User: The target is the transposase IS110-like N-terminal domain-containing protein from Bacillota.

Target sequence: MEILIERCCGLDVHKKSITACIITPKGKEIRSFETLTRRLVDLVDWIKSERCSHVAMESTGDYWKPIYNLLELEDVKPIVVNAQHIKAVPGEKRM

Starting nanobody, numbered sequentially along the chain: QVQLVESGGGLVRPGGSLRLSCAASGSSIDIVYMGWYRQAPGKQRELVARISLNGRTKYADSVKGRFTISRDNAKNAVYLQMNSLKPEDTAVYYCNAIEVLYGPVEYWGQGTQVTVSS

The predicted pose of the binder on its target:
Amino acid sequence: MEILIERCCGLDVHKKSITACIITPKGKEIRSFETLTRRLVDLVDWIKSERCSHVAMESTGDYWKPIYNLLELEDVKPIVVNAQHIKAVPGEKRM
Amino acid sequence: QVQLVESGGGLVRPGGSLRLSCAASGSSIDIVYMGWYRQAPGKQRELVARISLNGRTKYADSVKGRFTISRDNAKNAVYLQMNSLKPEDTAVYYCNAIEVLYGPVEYWGQGTQVTVSS
Repeated sequence: MEILIERCCGLDVHKKSITACIITPKGKEIRSFETLTRRLVDLVDWIKSERCSHVAMESTGDYWKPIYNLLELEDVKPIVVNAQHIKAVPGEKRM
Repeated sequence: QVQLVESGGGLVRPGGSLRLSCAASGSSIDIVYMGWYRQAPGKQRELVARISLNGRTKYADSVKGRFTISRDNAKNAVYLQMNSLKPEDTAVYYCNAIEVLYGPVEYWGQGTQVTVSS
């Protein structure tokens, strides 16, 4: 049985964009979000709507902080990890 | 700098209604969350309702179905319609606003008294 976590989200955070991958029993979905306030709220809304139990993120610098703070305010406590732990997030090809 | 100005508090009988208003003034910083907390004497401040920039709401269980939060993003204003008020709703109600882009910054109003009494 290869179920890692039933509903999880991986975030690859850059200065101007976040690539998000949500994995559920139905499959894998990937979306990209600009790092504008309204778009970050859209990302949090998506994560909550999918009922993700775990969120992991990687970022260069401090770009992770705004989305981290939003998630924490929504009672979703993410883990900040290095690039090797979330390489599977498809939107991170050339960064 | 953001300043929050509340209005609409007062004295009302059980079963009555009040509408609280709060407007944010000052800088043009994007406010992600606006909401209402309340604090009764001798109790900790608790969340009553919160609304995001995109309109997603959260309510305390004790007020669901009775209170409705709404927001006007153009005015940076938040409203709390309180129906079917009960004596346990008596508290000072505080407007709250949160921006997160440069680290979480919370702004608080000075509070408005709501008293539900016969």

Reply: Every structure and binding outcome here comes from a computed prediction of the interface, not from a measurement.

User: Quick sanity check on D30Q/V100F: gain, loss, or wash?

Reply: A predicted loss. In the starting nanobody, D30 in CDR1 rests against target T37, and V100 in CDR3 against target L70. The variant cannot be placed reliably on the target. Phenylalanine may be too bulky beside L70, but either mutation could be responsible.

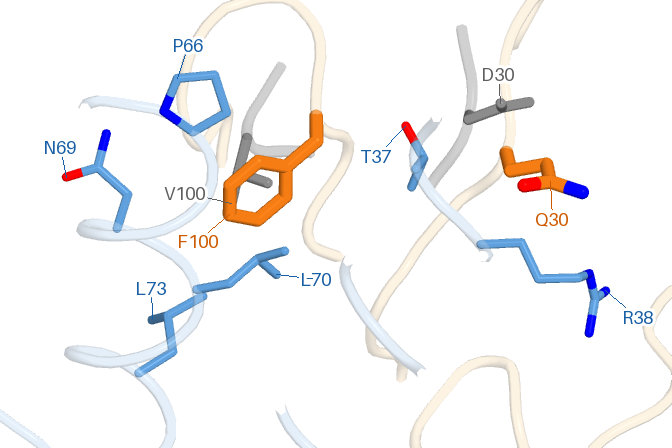
D30Q/V100F near target T37, L70 and L73, with old side chains in gray, new ones in orange and target residues in blue. Here and below, any dashes link polar atoms that lie close in one sampled model; only those that persist from model to model count as bonds in the text.

User: Does Y102F tend to improve or spoil binding?

Reply: Neither, according to the prediction. Neither ring at this CDR3 position makes a lasting contact with the target, so the hydroxyl probably has little to contribute. The starting design remains the running best.

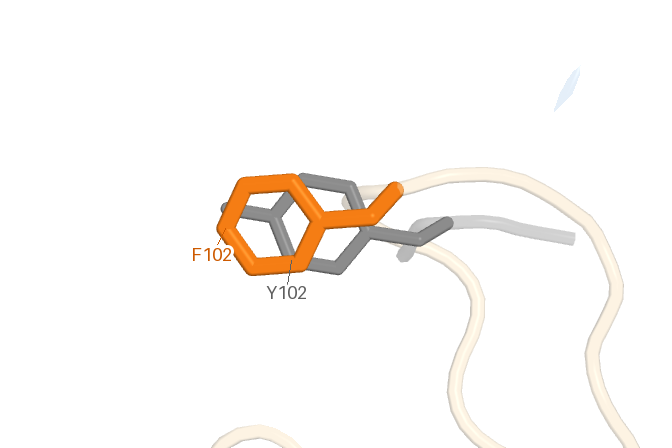
Y102F, with no target residue close enough to draw.

User: Tell me if N54L compromises binding.

Reply: Yes, predicted binding is compromised. N54 in CDR2 touches target V41 and hydrogen-bonds to target D42, whereas the leucine variant has no dependable pose. Leucine cannot make that bond, and it probably suits the acidic neighbor poorly.

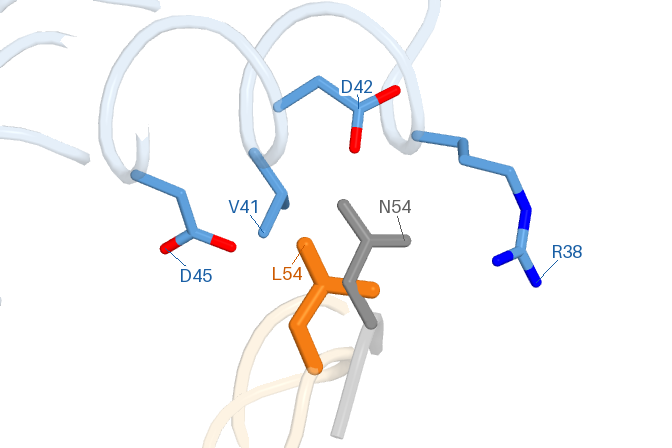
N54L with target R38, V41, D42 and D45.

User: Is the I98Q variant a stronger binder?

Reply: No, it is expected to bind about as well. I98 in CDR3 lies against target L73, which glutamine only grazes. Meanwhile, binder V100 picks up L73 and a backbone hydrogen bond to target N69, possibly compensating. I98 stays.

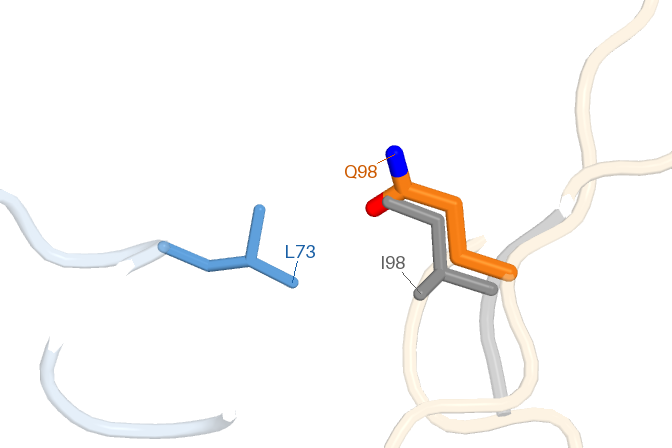
I98Q beside target L73.

User: After D30R/Y33K, how well does this nanobody bind?

Reply: Less well than before, the prediction says, and its placement becomes uncertain. Originally, D30 touches target T37, while Y33 in CDR1 covers target L70, L73 and E74 and hydrogen-bonds to E74. Lysine might pair with E74 but lacks a broad ring to cover the leucines. That is a plausible cause, though D30R could also contribute.

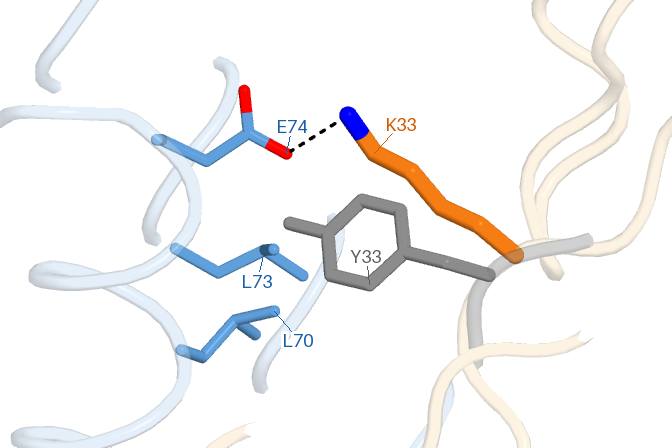
Y33K with target L70, L73 and E74.

User: Up, down, or flat: binding after L53I?

Reply: Flat, as modelled. L53 in CDR2 leans on target R38, and isoleucine reaches T37 and V41 as well. The wider contact brings no clear benefit, so the running best is unchanged.

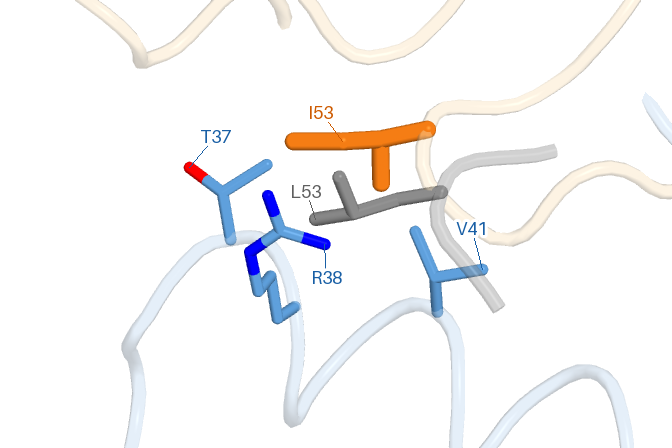
L53I with target T37, R38 and V41.

User: Quick check on P104T: gain, loss, or wash?

Reply: A predicted gain, making this the running best. P104 in CDR3 sits against target N69, which threonine hardly reaches. The new contacts arise elsewhere in the loop: the backbone of L101 hydrogen-bonds to N69, and Y102 now meets target D62 and K65. Removing proline's backbone constraint may let CDR3 settle more closely onto the target.

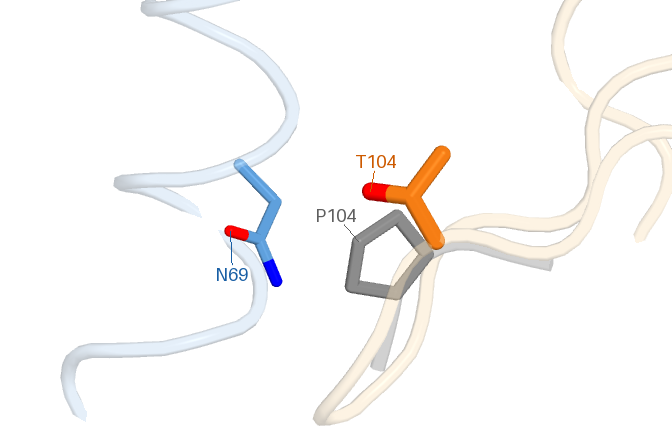
P104T beside target N69.

User: Is R56Y likely to improve binding or spoil it?

Reply: It is predicted to spoil it. R56 in CDR2 forms salt bridges with target D45 and E74, while neutral tyrosine merely brushes K48. Binder R50 gains a salt bridge to E74, apparently too little to replace an arginine that serves both acids. R56 stays.

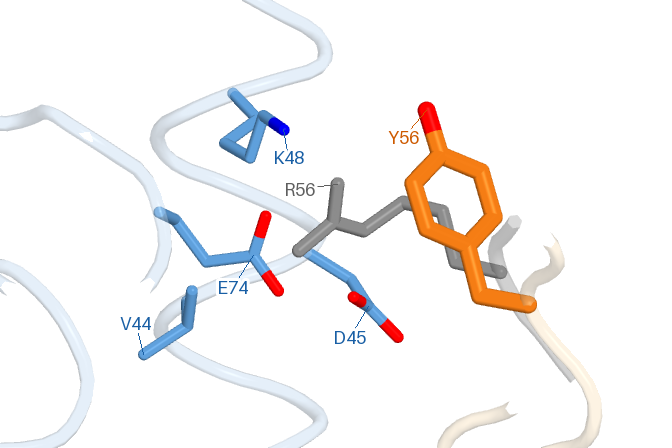
R56Y with target V44, D45, K48 and E74.

User: Tell me whether L101D compromises binding.

Reply: It doesn't; it strengthens predicted binding and joins P104T in the running best. Both leucine and aspartate at this CDR3 position hydrogen-bond to target N69 through the backbone. Binder N54 gains a hydrogen bond to the backbone of target R38, but the contacts do not clearly explain why aspartate helps.

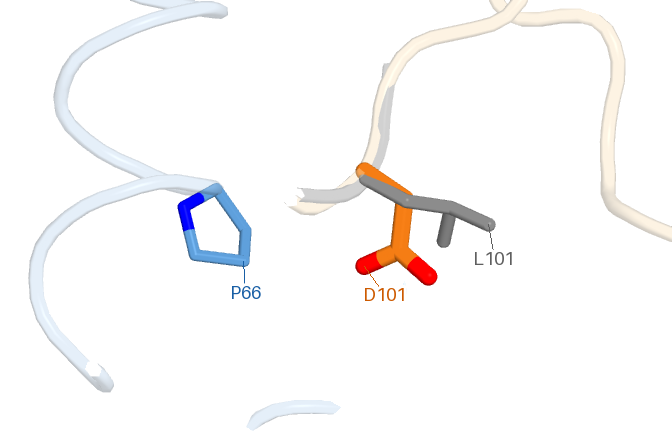
L101D near target P66.

User: On this new background, is the Y102F variant a stronger binder?

Reply: No, its predicted binding is about the same. Y102 now lies across target D62, Y63, K65 and P66, with a backbone hydrogen bond to N69. Phenylalanine keeps all of this except the Y63 contact, suggesting that the hydroxyl is dispensable even with the ring engaged. Y102 stays.

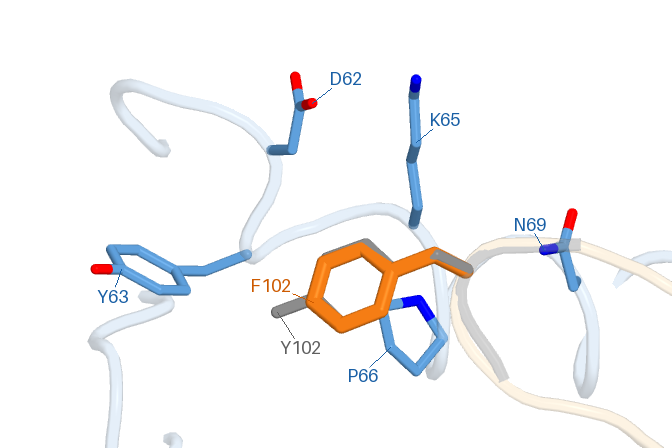
Y102F with target D62, Y63, K65, P66 and N69.

User: How well does the nanobody bind after D30H/N54D?

Reply: Probably less well than the running best, going by the prediction. H30 adds a hydrogen bond to target T37, but D54 loses asparagine's bonds to target D42 and the R38 backbone, and puts a negative charge near D45. Binder Y33 and I98 also lose some packing. Charge repulsion is a reasonable suspect, although neither mutation is tested alone.

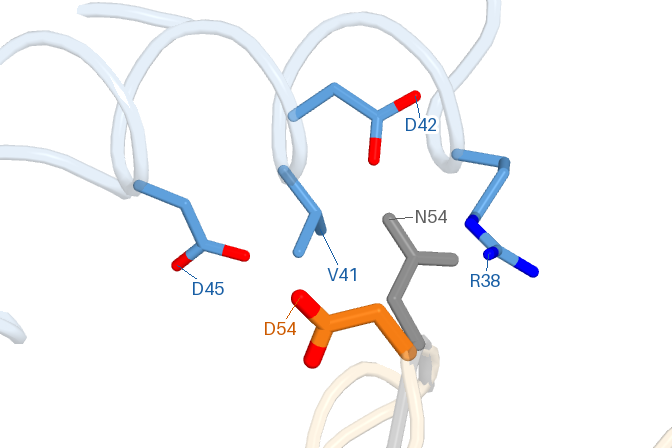
N54D with target R38, V41, D42 and D45.

User: Up, down, or flat: binding after D30G?

Reply: Flat in the prediction. Glycine gives up the contact with target T37. Binder N54 also loses its bond to the R38 backbone, and I98 its contact with L73, so none of these seems essential here. The mutation is not kept.

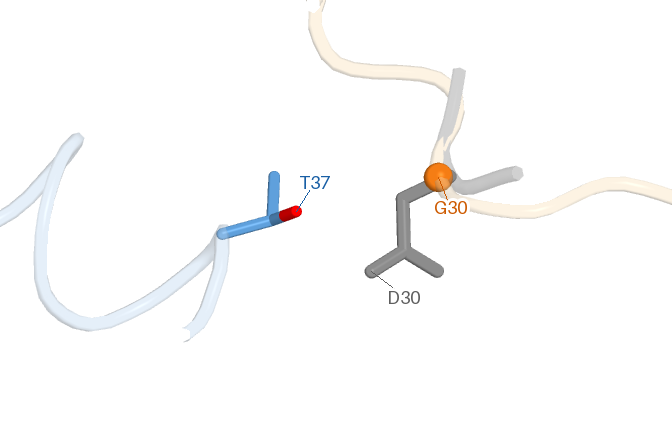
D30G beside target T37.

User: Sanity check on T104P: gain, loss, or wash?

Reply: A large predicted loss. Restored proline presses against target N69, which threonine only skims. However, binder D101 loses its backbone bond to N69, Y102 loses target D62, and N54 loses its bond to the R38 backbone. This supports the idea that proline holds CDR3 in a less suitable shape. T104 stays.

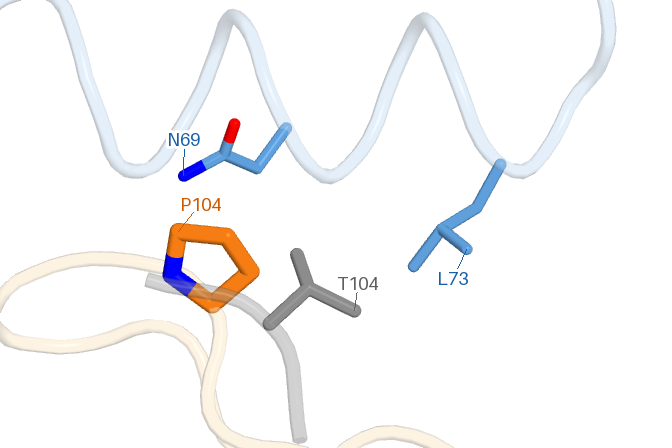
T104P with target N69 and L73.

User: Would Y33S/L53E tend to improve or spoil binding?

Reply: It is predicted to spoil it badly, and no convincing pose emerges. In the running best, Y33 contacts target L73 and hydrogen-bonds to E74, while L53 rests on R38. Serine is probably too short to replace the ring. Glutamate could pair with R38, but it also adds charge near an acidic surface. The blame cannot be divided between them.

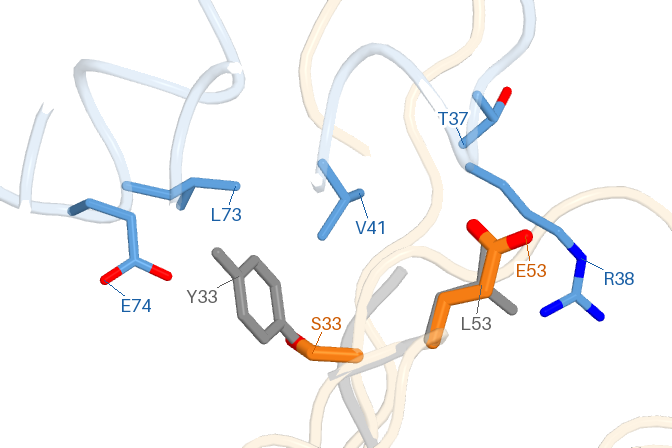
Y33S/L53E laid onto the earlier design's pose, with target T37, R38, V41, L73 and E74.

User: Tell me if Y102P compromises binding.

Reply: Yes, computed binding is weaker. Tyrosine's spread over target D62, Y63, K65 and P66 shrinks to glancing contacts with K65 and N69. Proline has no backbone NH to donate, and both residues 101 and 102 lose their backbone bonds to N69. Since phenylalanine is tolerated, the ring, the backbone geometry or both probably matter.

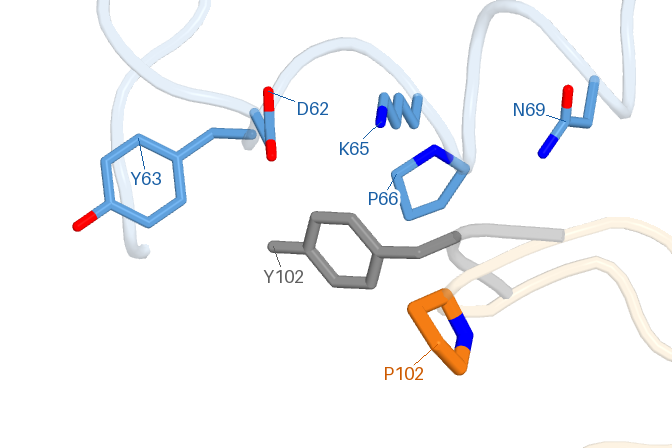
Y102P with target D62, Y63, K65, P66 and N69.

User: Is the V32P variant a stronger binder?

Reply: No, it is modelled as binding about equally well. V32 in CDR1 touches target L70, and proline keeps that contact while adding T37. Binder D30 gains a salt bridge to R38, and N54 trades its bond to the R38 backbone for one to D45, while I98 loses L73. These shifts may cancel out, and V32 stays.

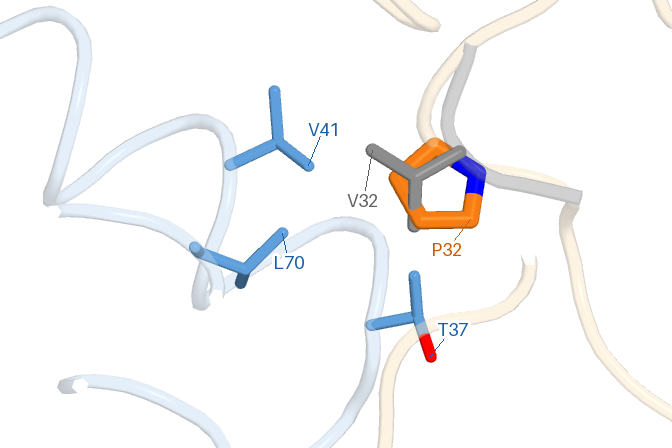
V32P with target T37, V41 and L70.

User: After D30L/S52N, how well does this nanobody bind?

Reply: Better than before, by the prediction, so this becomes the running best. L30 keeps the contact with target T37. In CDR2, S52 scarcely reaches target V41, whereas N52 hydrogen-bonds to D45. Binder N54 also bonds to D45 while leaving R38 and V41, and binder V32 and L53 move onto V41, with L53 leaving R38. Extra bonding to D45 and nonpolar cover for V41 could explain the gain, but neither mutation can be credited alone.

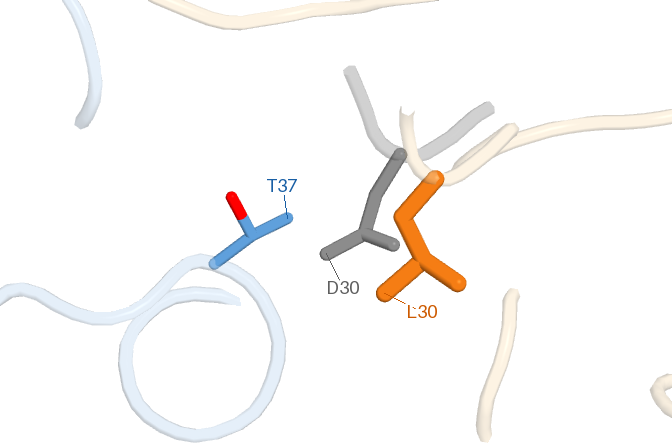
D30L beside target T37.

User: Which design is best overall, and what does this target want from a binder?

Reply: The best carries D30L/S52N/L101D/P104T. It has a confidently modelled interface and is predicted to bind far better than the starting nanobody.

Its sequence is: QVQLVESGGGLVRPGGSLRLSCAASGSSILIVYMGWYRQAPGKQRELVARINLNGRTKYADSVKGRFTISRDNAKNAVYLQMNSLKPEDTAVYYCNAIEVDYGTVEYWGQGTQVTVSS

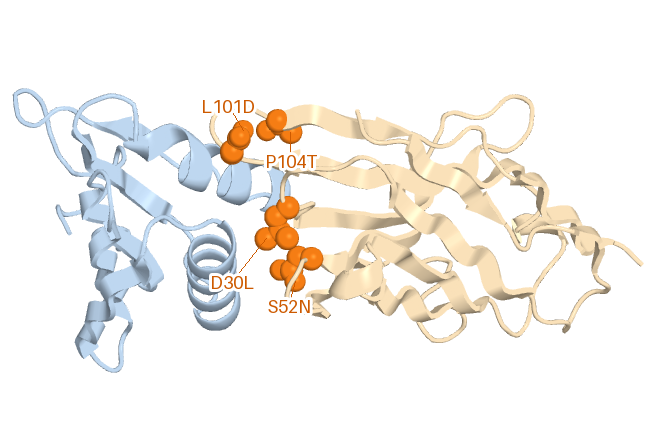
The whole final complex, with the target in pale blue, the binder in pale orange and side chains that differ from the start as orange spheres.

The predictions favor hydrogen-bond donors and positive charges facing the target's acids. In CDR2, N52 bonds to target D45, N54 to D42 and D45, R56 bridges D45 and E74, and K58 pairs with D75. Leucine at 54 and tyrosine at 56 are disfavored, and an acid at 54 is suspect.

Next to these, the models place nonpolar side chains on the target's helices: binder L30 on T37, V32 and L53 on V41, and V32 and V100 on L70. Binder Y33 covers L73 and bonds to E74. It looks worth keeping, although both variants that lose it carry a second mutation. Positions 30, 32, 53 and 98 each tolerate a substitution.

In CDR3, the predictions favor aspartate over leucine at 101, an aromatic ring at 102 across target D62, K65 and P66, and threonine at 104. The backbone at 101 and 102 should be free to hydrogen-bond to target N69, which argues against proline at either 102 or 104.